Engineer: The target is a biliverdin-producing heme oxygenase from Sphingomonadales: MIAPSSARQALRRQTASDHDRVDQAYSTFDLRSRAGYRAFLRAQADPFLAVEAAIDRFDPAAILPDWPTRRRADLLREDLSDLGEPEPDPALLEIGAAERALGAIYVLEGSRLGGAMLARSVPPDLPGRFIRSTPAPQRWRTLIGLLDEHLVTPMQRDAAVDAAKEVFALFANSAERQKRTNDVE

The starting antibody Fv, numbered sequentially along each chain, is: VH: QVQLVQSGPEVKKPGASVKVSCKASGYTFTKYDISWVRQAPGQGLEWLGWINPKTGNKNYAQKFQGRVTMTTDTSTSTASMELRSLRSDDTAVYYCAREKFVFSFFGDRIQVWFSDPWGQGTLVTVSS VL: DIQMTQSPVSLSASVGDRVTITCRASQSILNYLNWYQQKPGRAPKLLIYYASILHTGGPSRFSGRGSETEFSLTISSLQPEDFATYYCQQVLGSTSTFGQGTKLEIK

Structure prediction before any mutation:
């Protein structure tokens, strides 16, 4: 096996199974229906809001100056409100280090790349502010460059990988709880 | 076997409308979008738009806004495309295609759609 | 409105030649680019997706590369069955455009 030559490659490879779990959990939501789309947004609400708030409190400006332009929490809250969902109650999380913030941001920004495709599945009369956030190739490319700039040593890369795994687990756990509730109902 | 079978050739006069149908089989029709593409004689491929059979959600290429209507009938697994106010430069083979996804909801993974398979094509000839 | 420009428009080559076809986007499309092969009288067929991934069953002599605005399709050793027209397609977001095509003729 060839060792990763970049921080992006290390993150992708070392979180692959965590990512598989998230994709499997979220693939069961039928985005083409109101109920499935609503469940999909609810599954993201607590983990997304918790992680974005934790990144805000860390204040990553020194390592990612354009972070304020990447926020989507208000869009998600507005969509949930339009769907009649109660206000989310996200946990309080701490990030604690720049490398961990980059790992968390990597996961959140990676989810944006598929937004236009998801929007095609969603009924047109449903709110889509969160999933229709315009793809931002420049933002993604900027982030990838900063990962390589700031995640140079194995210790720095491990910190980012660990944070990314924790974020994936929050999303997967939330989706699995949402599925269990629906099955019982 | 995934198949898209299109309606037969059409000959139309300028100003008329044409409706091309595309019957899908071998997969769950409502799980995938249908796209439409045309090709004038000796020319390249020109994307017209897509439709989501479950929701009716659709998007048309700007050039065709106002002249094209895409619909589906889930009871017959049939997609249809209607082009109005025909002109001689609308003479083309019209294809339907299923849009298939390689997709991940999260992370830095392959997220792309492509057209596979395509229907056999329907020649529409517009002549005065 | 993303425009895709292919070059060359046509070319002739001999069996065994290495052939490269290029596709340029008017703005960055990351890796959201597909390649299709179309033989005369036939519907297009998917060859490569996501700039570089060969579709299942495609011949290994085909490869794609590039990202952002510049992409290429290479045939490492041209075969008689590769006589066709090749199209790139951008698939960034909810709309799409094709390049104008490259016709490959075998001498």
């Amino acid at each position: 096996m060839i060792a990763p030559s970049s921080a992006r490659q290390a993150l992708r490879r070392q979180t692959a199974s965590d990512h598989d779990r998230v994709d499997q959990a979220y693939s069961t939501f039928d985005l083409r229906s109101r109920a499935g789309y609503r469940a999909f947004l609810r599954a993201q609400a607590d983990p997304f809001l918790a992680v974005e708030a934790a990144i805000d409190r860390f204040d990553p400006a020194a390592i990612l100056p354009d972070w304020p332009t990447r926020r989507r929490a208000d869009l998600l809250r507005e969509d949930l409100s339009d769907l009649g969902e109660p206000e989310p109650d996200p946990a309080l999380l701490e990030i604690g280090a720049a490398e961990r913030a980059l790992g968390a941001i990597y996961v959140l920004e990676g989810s944006r790349l598929g937004g236009a495709m998801l929007a095609r599945s969603v009924p047109p009369d449903l709110p889509g502010r969160f999933i229709r956030s315009t793809p931002a190739p420049q933002r993604w490319r900027t982030l990838i460059g900063l990962l390589d700039e700031h995640l140079v040593t194995p210790m720095q890369r491990d910190a980012a990988v660990d944070a990314a795994k924790e974020v994936f687990a929050l999303f997967a756990n939330s989706a699995e709880r949402q599925k269990r509730t629906n099955d019982v109902e | 076997q995934v198949q898209l079978v299109q309606s037969g050739p059409e000959v139309k006069k300028p100003g008329a409308s044409v409706k091309v149908s595309c019957k899908a089989s071998g997969y769950t029709f409502t799980k995938y979008d249908i796209s439409w593409v045309r090709q004038a004689p000796g020319q390249g491929l020109e994307w017209l738009g897509w439709i989501n059979p479950k929701t009716g959600n659709k998007n048309y290429a700007q050039k065709f806004q106002g002249r094209v209507t895409m619909t589906t009938d889930t009871s017959t697994s049939t997609a249809s495309m209607e082009l109005r106010s025909l002109r001689s430069d609308d003479t083309a083979v019209y294809y339907c295609a299923r849009e298939k996804f390689v997709f991940s909801f999260f992370g830095d993974r392959i997220q792309v759609w492509f057209s596979d398979p395509w229907g056999q094509g329907t020649l529409v000839t517009v002549s005065s | 409105d993303i425009q895709m420009t292919q070059s060359p428009v046509s070319l002739s080559a001999s069996v065994g030649d290495r052939v490269t076809i290029t596709c340029r986007a008017s703005q960055s499309i990351l890796n959201y680019l597909n390649w299709y092969q179309q033989k005369p009288g036939r519907a297009p067929k998917l060859l490569i997706y996501y700039a570089s991934i060969l579709h299942t069953g495609g011949p290994s002599r085909f490869s794609g590369r590039g990202s952002e605005t510049e992409f290429s399709l290479t045939i490492s050793s041209l075969q008689p069955e590769d006589f066709a027209t090749y199209y790139c397609q951008q698939v960034l977001g909810s709309t799409s455009t094709f390049g104008q095509g490259t016709k490959l003729e075998i001498k």

How does it sit?

Analyst: All structures and binding effects here are model predictions, not experimental findings. Heavy-chain CDR-H3 lies against the target's helices, other heavy-chain loops meet target R32 and R120, and the light chain reaches target P137 and R141.

Engineer: Heavy-chain D108 pairs with target R8 and R12 and rests against Y106 and W140. Where does D108E land relative to the start?

Analyst: Far below it in predicted binding, with no reliable pose. Glutamate keeps the charge, but its extra length may not fit this version of the loop.

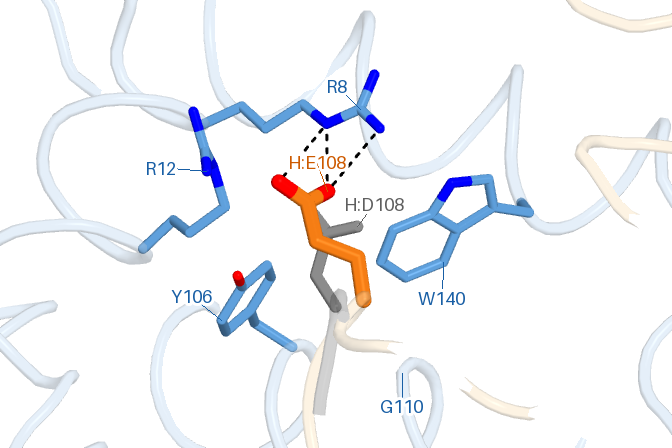
Heavy-chain D108E near target R8, R12, Y106 and W140, with the old side chain gray, the new orange and target residues blue. Dashes in these pictures mark polar contacts in a single prediction; the text follows the consensus of the predictions, so the two can differ.

Engineer: Heavy-chain F105 contacts target Y26, F40 and L118; heavy-chain F106 contacts H19, V22 and F171. Briefly, F105Y with F106I and binding?

Analyst: The pair is predicted to impair it, and placement becomes uncertain. An added hydroxyl or a lost ring could disturb this largely hydrophobic site.

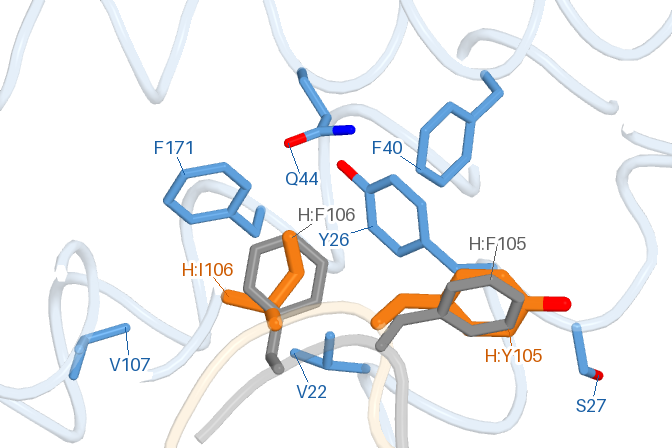
Heavy-chain F105Y and F106I near target V22, Y26, F40 and F171.

Engineer: Heavy-chain W50 lies against target R120, N57 hydrogen-bonds to the A119 and R120 backbone, and G107 grazes G110. Should W50E, N57I and G107S go into affinity maturation?

Analyst: No; they seem to undermine predicted binding. No dependable pose emerges, though losing the ring and amide around target R120 could contribute.

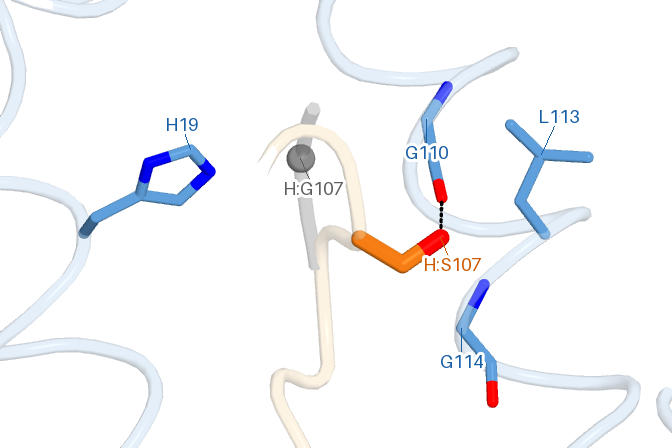
Heavy-chain G107S near target H19, G110, L113 and G114.

Engineer: Heavy-chain F103 rests on target L118. How would F103E change the interaction?

Analyst: It is expected to weaken it greatly. The pose is unresolved, but a carboxylate probably makes a poor partner for leucine.

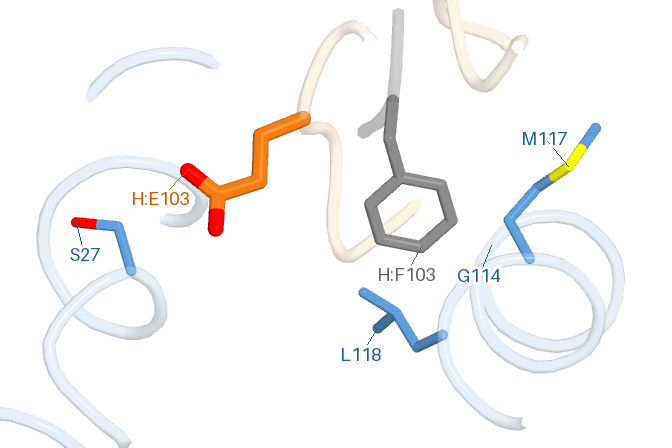
Heavy-chain F103E near target S27, M117 and L118.

Engineer: Back to heavy-chain F106, against target H19 and F171, and G107, skimming G110. Where does F106Y with G107D land?

Analyst: Far below the start, the model predicts, without a trustworthy pose. Burying a hydroxyl or a charge here may be costly.

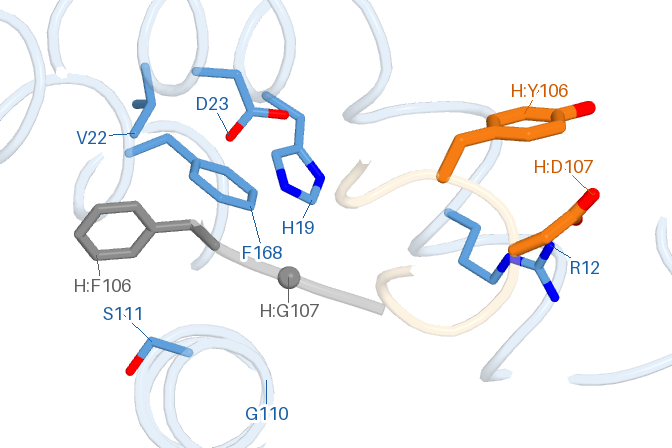
Heavy-chain F106Y and G107D laid onto the earlier pose, near target H19, V22 and G110.

Engineer: Heavy-chain F103 touches target L118, S104 hydrogen-bonds to H19 and D23, and F105 contacts Y26 and F40. What about F103W, S104D and F105H for binding?

Analyst: They impair it in the prediction, leaving placement unclear. The new aspartate might repel target D23, though either ring change could also matter.

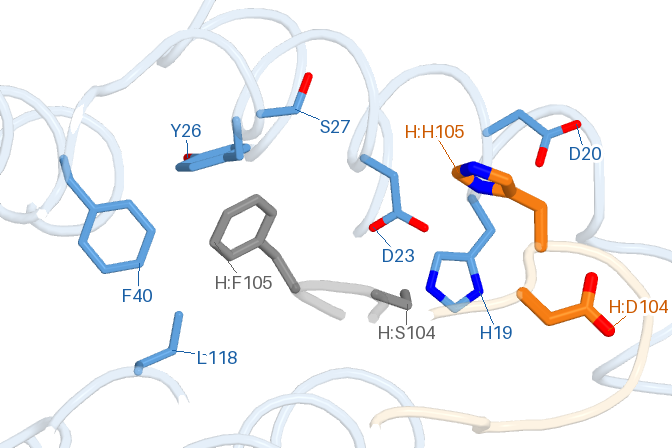
Heavy-chain F105H and S104D laid onto the earlier pose, near target H19, D23, Y26 and F40.

Engineer: Heavy-chain D108 pairs with target R8 and R12, heavy-chain R109 with D20 and D23, and light-chain G93 brushes A116. Should D108E, R109G and G93F go forward together?

Analyst: Yes; they seem to boost predicted binding greatly, making this design the current lead. Heavy-chain E108 keeps the target R8 salt bridge and hydrogen-bonds to Y106, while G109 gives up arginine's salt bridges. Light-chain F93 covers target A116, M117, P135 and P137. Since D108E alone fares badly, context matters: glycine may let the loop accommodate it, or the new ring may compensate.

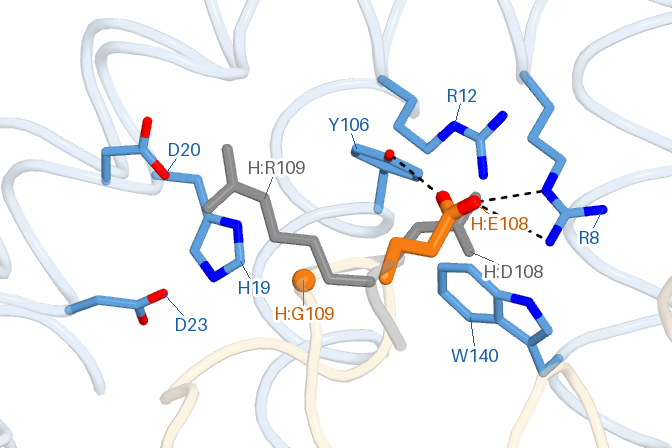
Heavy-chain D108E and R109G near target R8, R12, D20, D23 and Y106.

Engineer: Heavy-chain E99 pairs with target R120, heavy-chain S104 bonds to H19 and D23, and light-chain F93 covers M117 and P137. How would E99Q, S104R and F93H change things?

Analyst: They would weaken modelled binding sharply, with no credible pose. Neutralizing a salt bridge, crowding the serine's site and making the ring polar are all plausible causes.

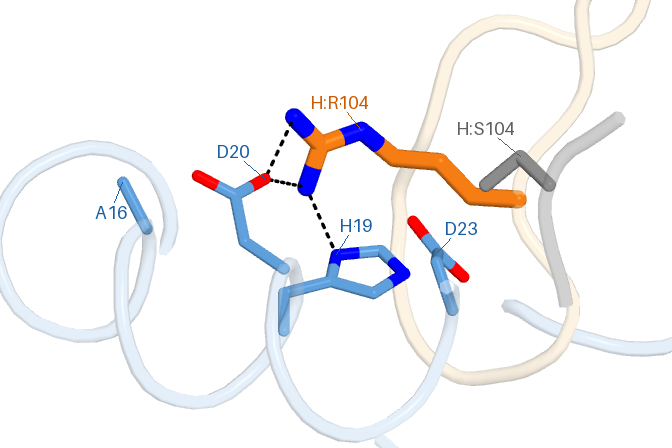
Heavy-chain S104R near target H19, D20 and D23.

Engineer: Heavy-chain G107 shares a backbone hydrogen bond with target G110. Where does G107V land relative to the current lead?

Analyst: Above it in predicted binding, so it carries forward. Valine keeps that bond and nestles against target G110, L113 and W140. It probably fills a nonpolar gap, which the serine and aspartate in earlier designs would suit less well.

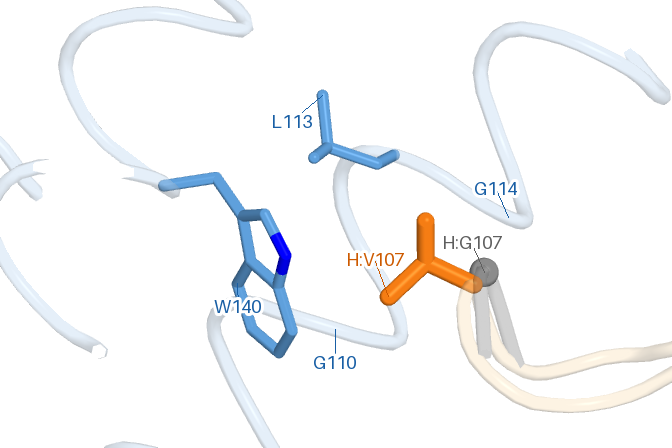
Heavy-chain G107V near target G110, L113 and W140.

Engineer: Heavy-chain F101 contacts target M117 and L118, heavy-chain V112 grazes M117, and light-chain S94 grazes R120. Briefly, F101L, V112T and S94E?

Analyst: Essentially no predicted effect, so the current lead stays. Heavy-chain L101 keeps only target L118, T112 remains marginal, and light-chain E94 pairs with target R132. Gains and losses may cancel.

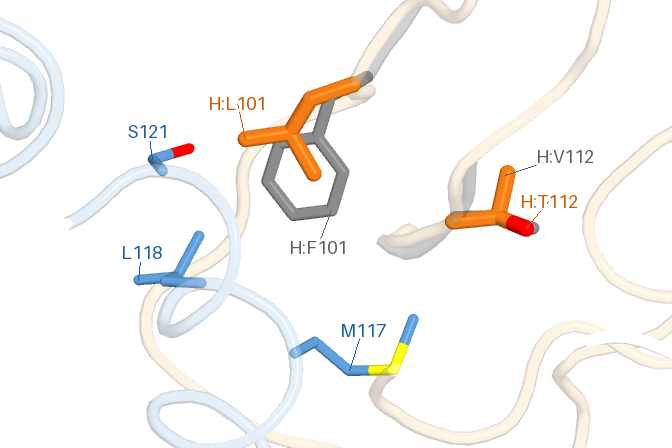
Heavy-chain F101L and V112T near target M117 and L118.

Engineer: Heavy-chain Q111 bonds to the target G114 backbone and touches M117; light-chain N31 has no steady contact. Should Q111G and N31E go into maturation?

Analyst: Yes; they seem to boost computed binding, and both are kept. Heavy-chain G111 loses that bond, but light-chain E31 forms a salt bridge with target R12, which also gains hydrogen bonds from light-chain Y50 and the heavy-chain E108 backbone. That network may explain the gain, though neither substitution is isolated.

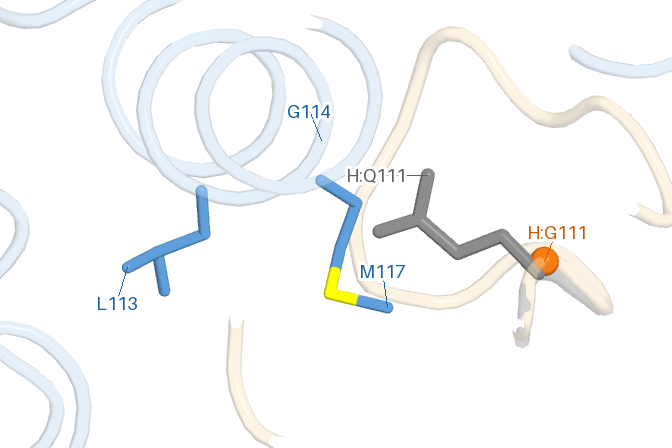
Heavy-chain Q111G near target L113, G114 and M117.

Engineer: Heavy-chain F103 now contacts target D23, Y26, S27 and L118; F106 contacts H19, Y106 and F168; and V107 contacts L113 and W140. How would heavy-chain F103D, F106H and V107T change the interaction?

Analyst: They are predicted to weaken it severely. Heavy-chain D103 puts negative charge beside target D23, H106 loses steady contact, and T107 only skims target H19. The light-chain bonds to target R12 also disappear. This stretch apparently needs hydrophobic side chains.

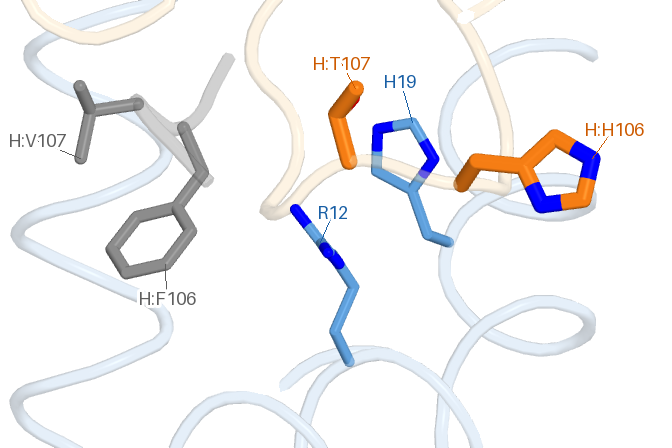
Heavy-chain F106H and V107T near target R12 and H19, with the old binder laid onto the new pose.

Engineer: Heavy-chain F101 contacts target M117 and L118; heavy-chain G56 and light-chain I29 touch nothing steadily. Where do G56R, F101L and I29V land?

Analyst: Above the current lead in predicted binding, so all carry forward. Heavy-chain L101 keeps target L118, the other two still lack steady contacts, and light-chain L30 picks up target L113. These contacts don't clearly explain the improvement.

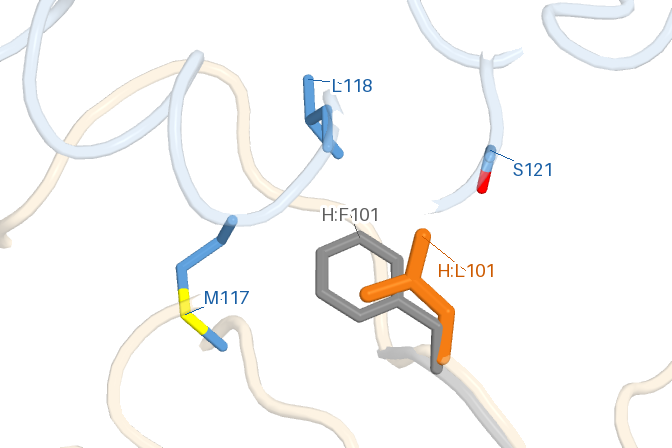
Heavy-chain F101L near target M117, L118 and S121.

Engineer: Heavy-chain T55 rests on target R32 and P123, F103 spans Y26 and L118, and S104 bonds to D23. What do T55N, F103G and S104A mean for binding?

Analyst: A large predicted impairment. Heavy-chain N55 gains hydrogen bonds to the target R32 and S121 backbone, and A104 touches L118. Those probably cannot offset losing the ring, the serine's hydrogen bond and some light-chain contact with target R12 and P137.

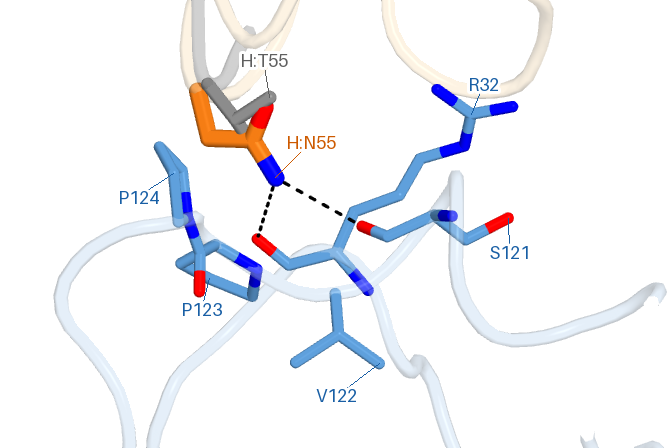
Heavy-chain T55N near target R32, S121 and P123.

Engineer: Heavy-chain T30 brushes target R32, D33 pairs with R32 and R120, and L101 touches L118. Should T30S, D33S and L101P go forward?

Analyst: No; they seem to undermine predicted binding badly, and no pose is convincing. Serine cannot replace aspartate's charge, and proline may distort the loop.

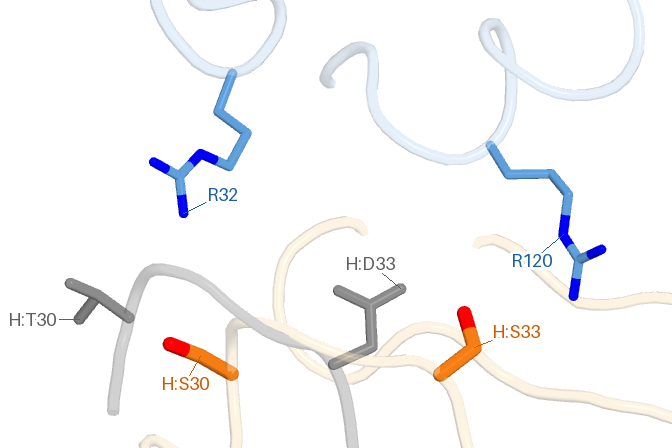
Heavy-chain D33S and T30S near target R32 and R120.

Engineer: Which design is best overall?

Analyst: The one combining heavy-chain G56R, F101L, G107V, D108E, R109G and Q111G with light-chain I29V, N31E and G93F. It has a confidently modelled interface and is predicted to bind far better than the start: VH: QVQLVQSGPEVKKPGASVKVSCKASGYTFTKYDISWVRQAPGQGLEWLGWINPKTRNKNYAQKFQGRVTMTTDTSTSTASMELRSLRSDDTAVYYCAREKLVFSFFVEGIGVWFSDPWGQGTLVTVSS VL: DIQMTQSPVSLSASVGDRVTITCRASQSVLEYLNWYQQKPGRAPKLLIYYASILHTGGPSRFSGRGSETEFSLTISSLQPEDFATYYCQQVLFSTSTFGQGTKLEIK

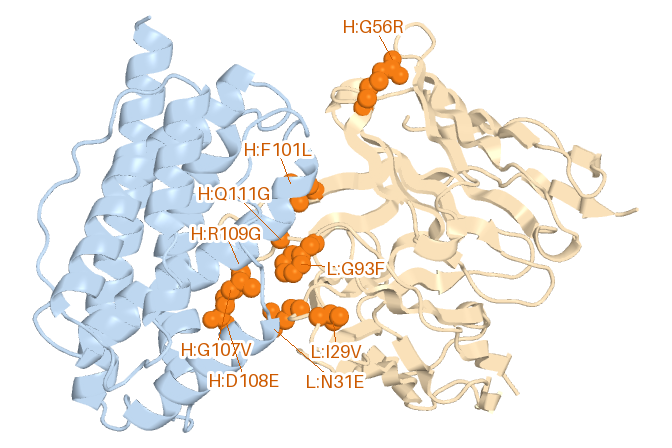
The final complex, target pale blue and binder pale orange, with side chains that differ from the start as orange spheres.

Engineer: What does this target want from a binder?

Analyst: The predictions favor a hydrophobic CDR-H3 core: heavy-chain F103, F105 and F106 against the helices around target Y26, F40 and F168, with V107 beside target L113 and W140. Small, polar heavy-chain S104 suits target D23, and aromatic light-chain F93 suits the M117 and P137 patch.

They also favor acids facing the target's arginines: heavy-chain D33 at R32 and R120, heavy-chain E99 at R120, light-chain E31 at R12, and heavy-chain E108 at R8 and R12, provided it comes with heavy-chain G109 and light-chain F93.

They disfavor polar or charged replacements in the core, acids near target D23, and neutralizing heavy-chain D33 or E99, although most of that evidence comes from combined substitutions.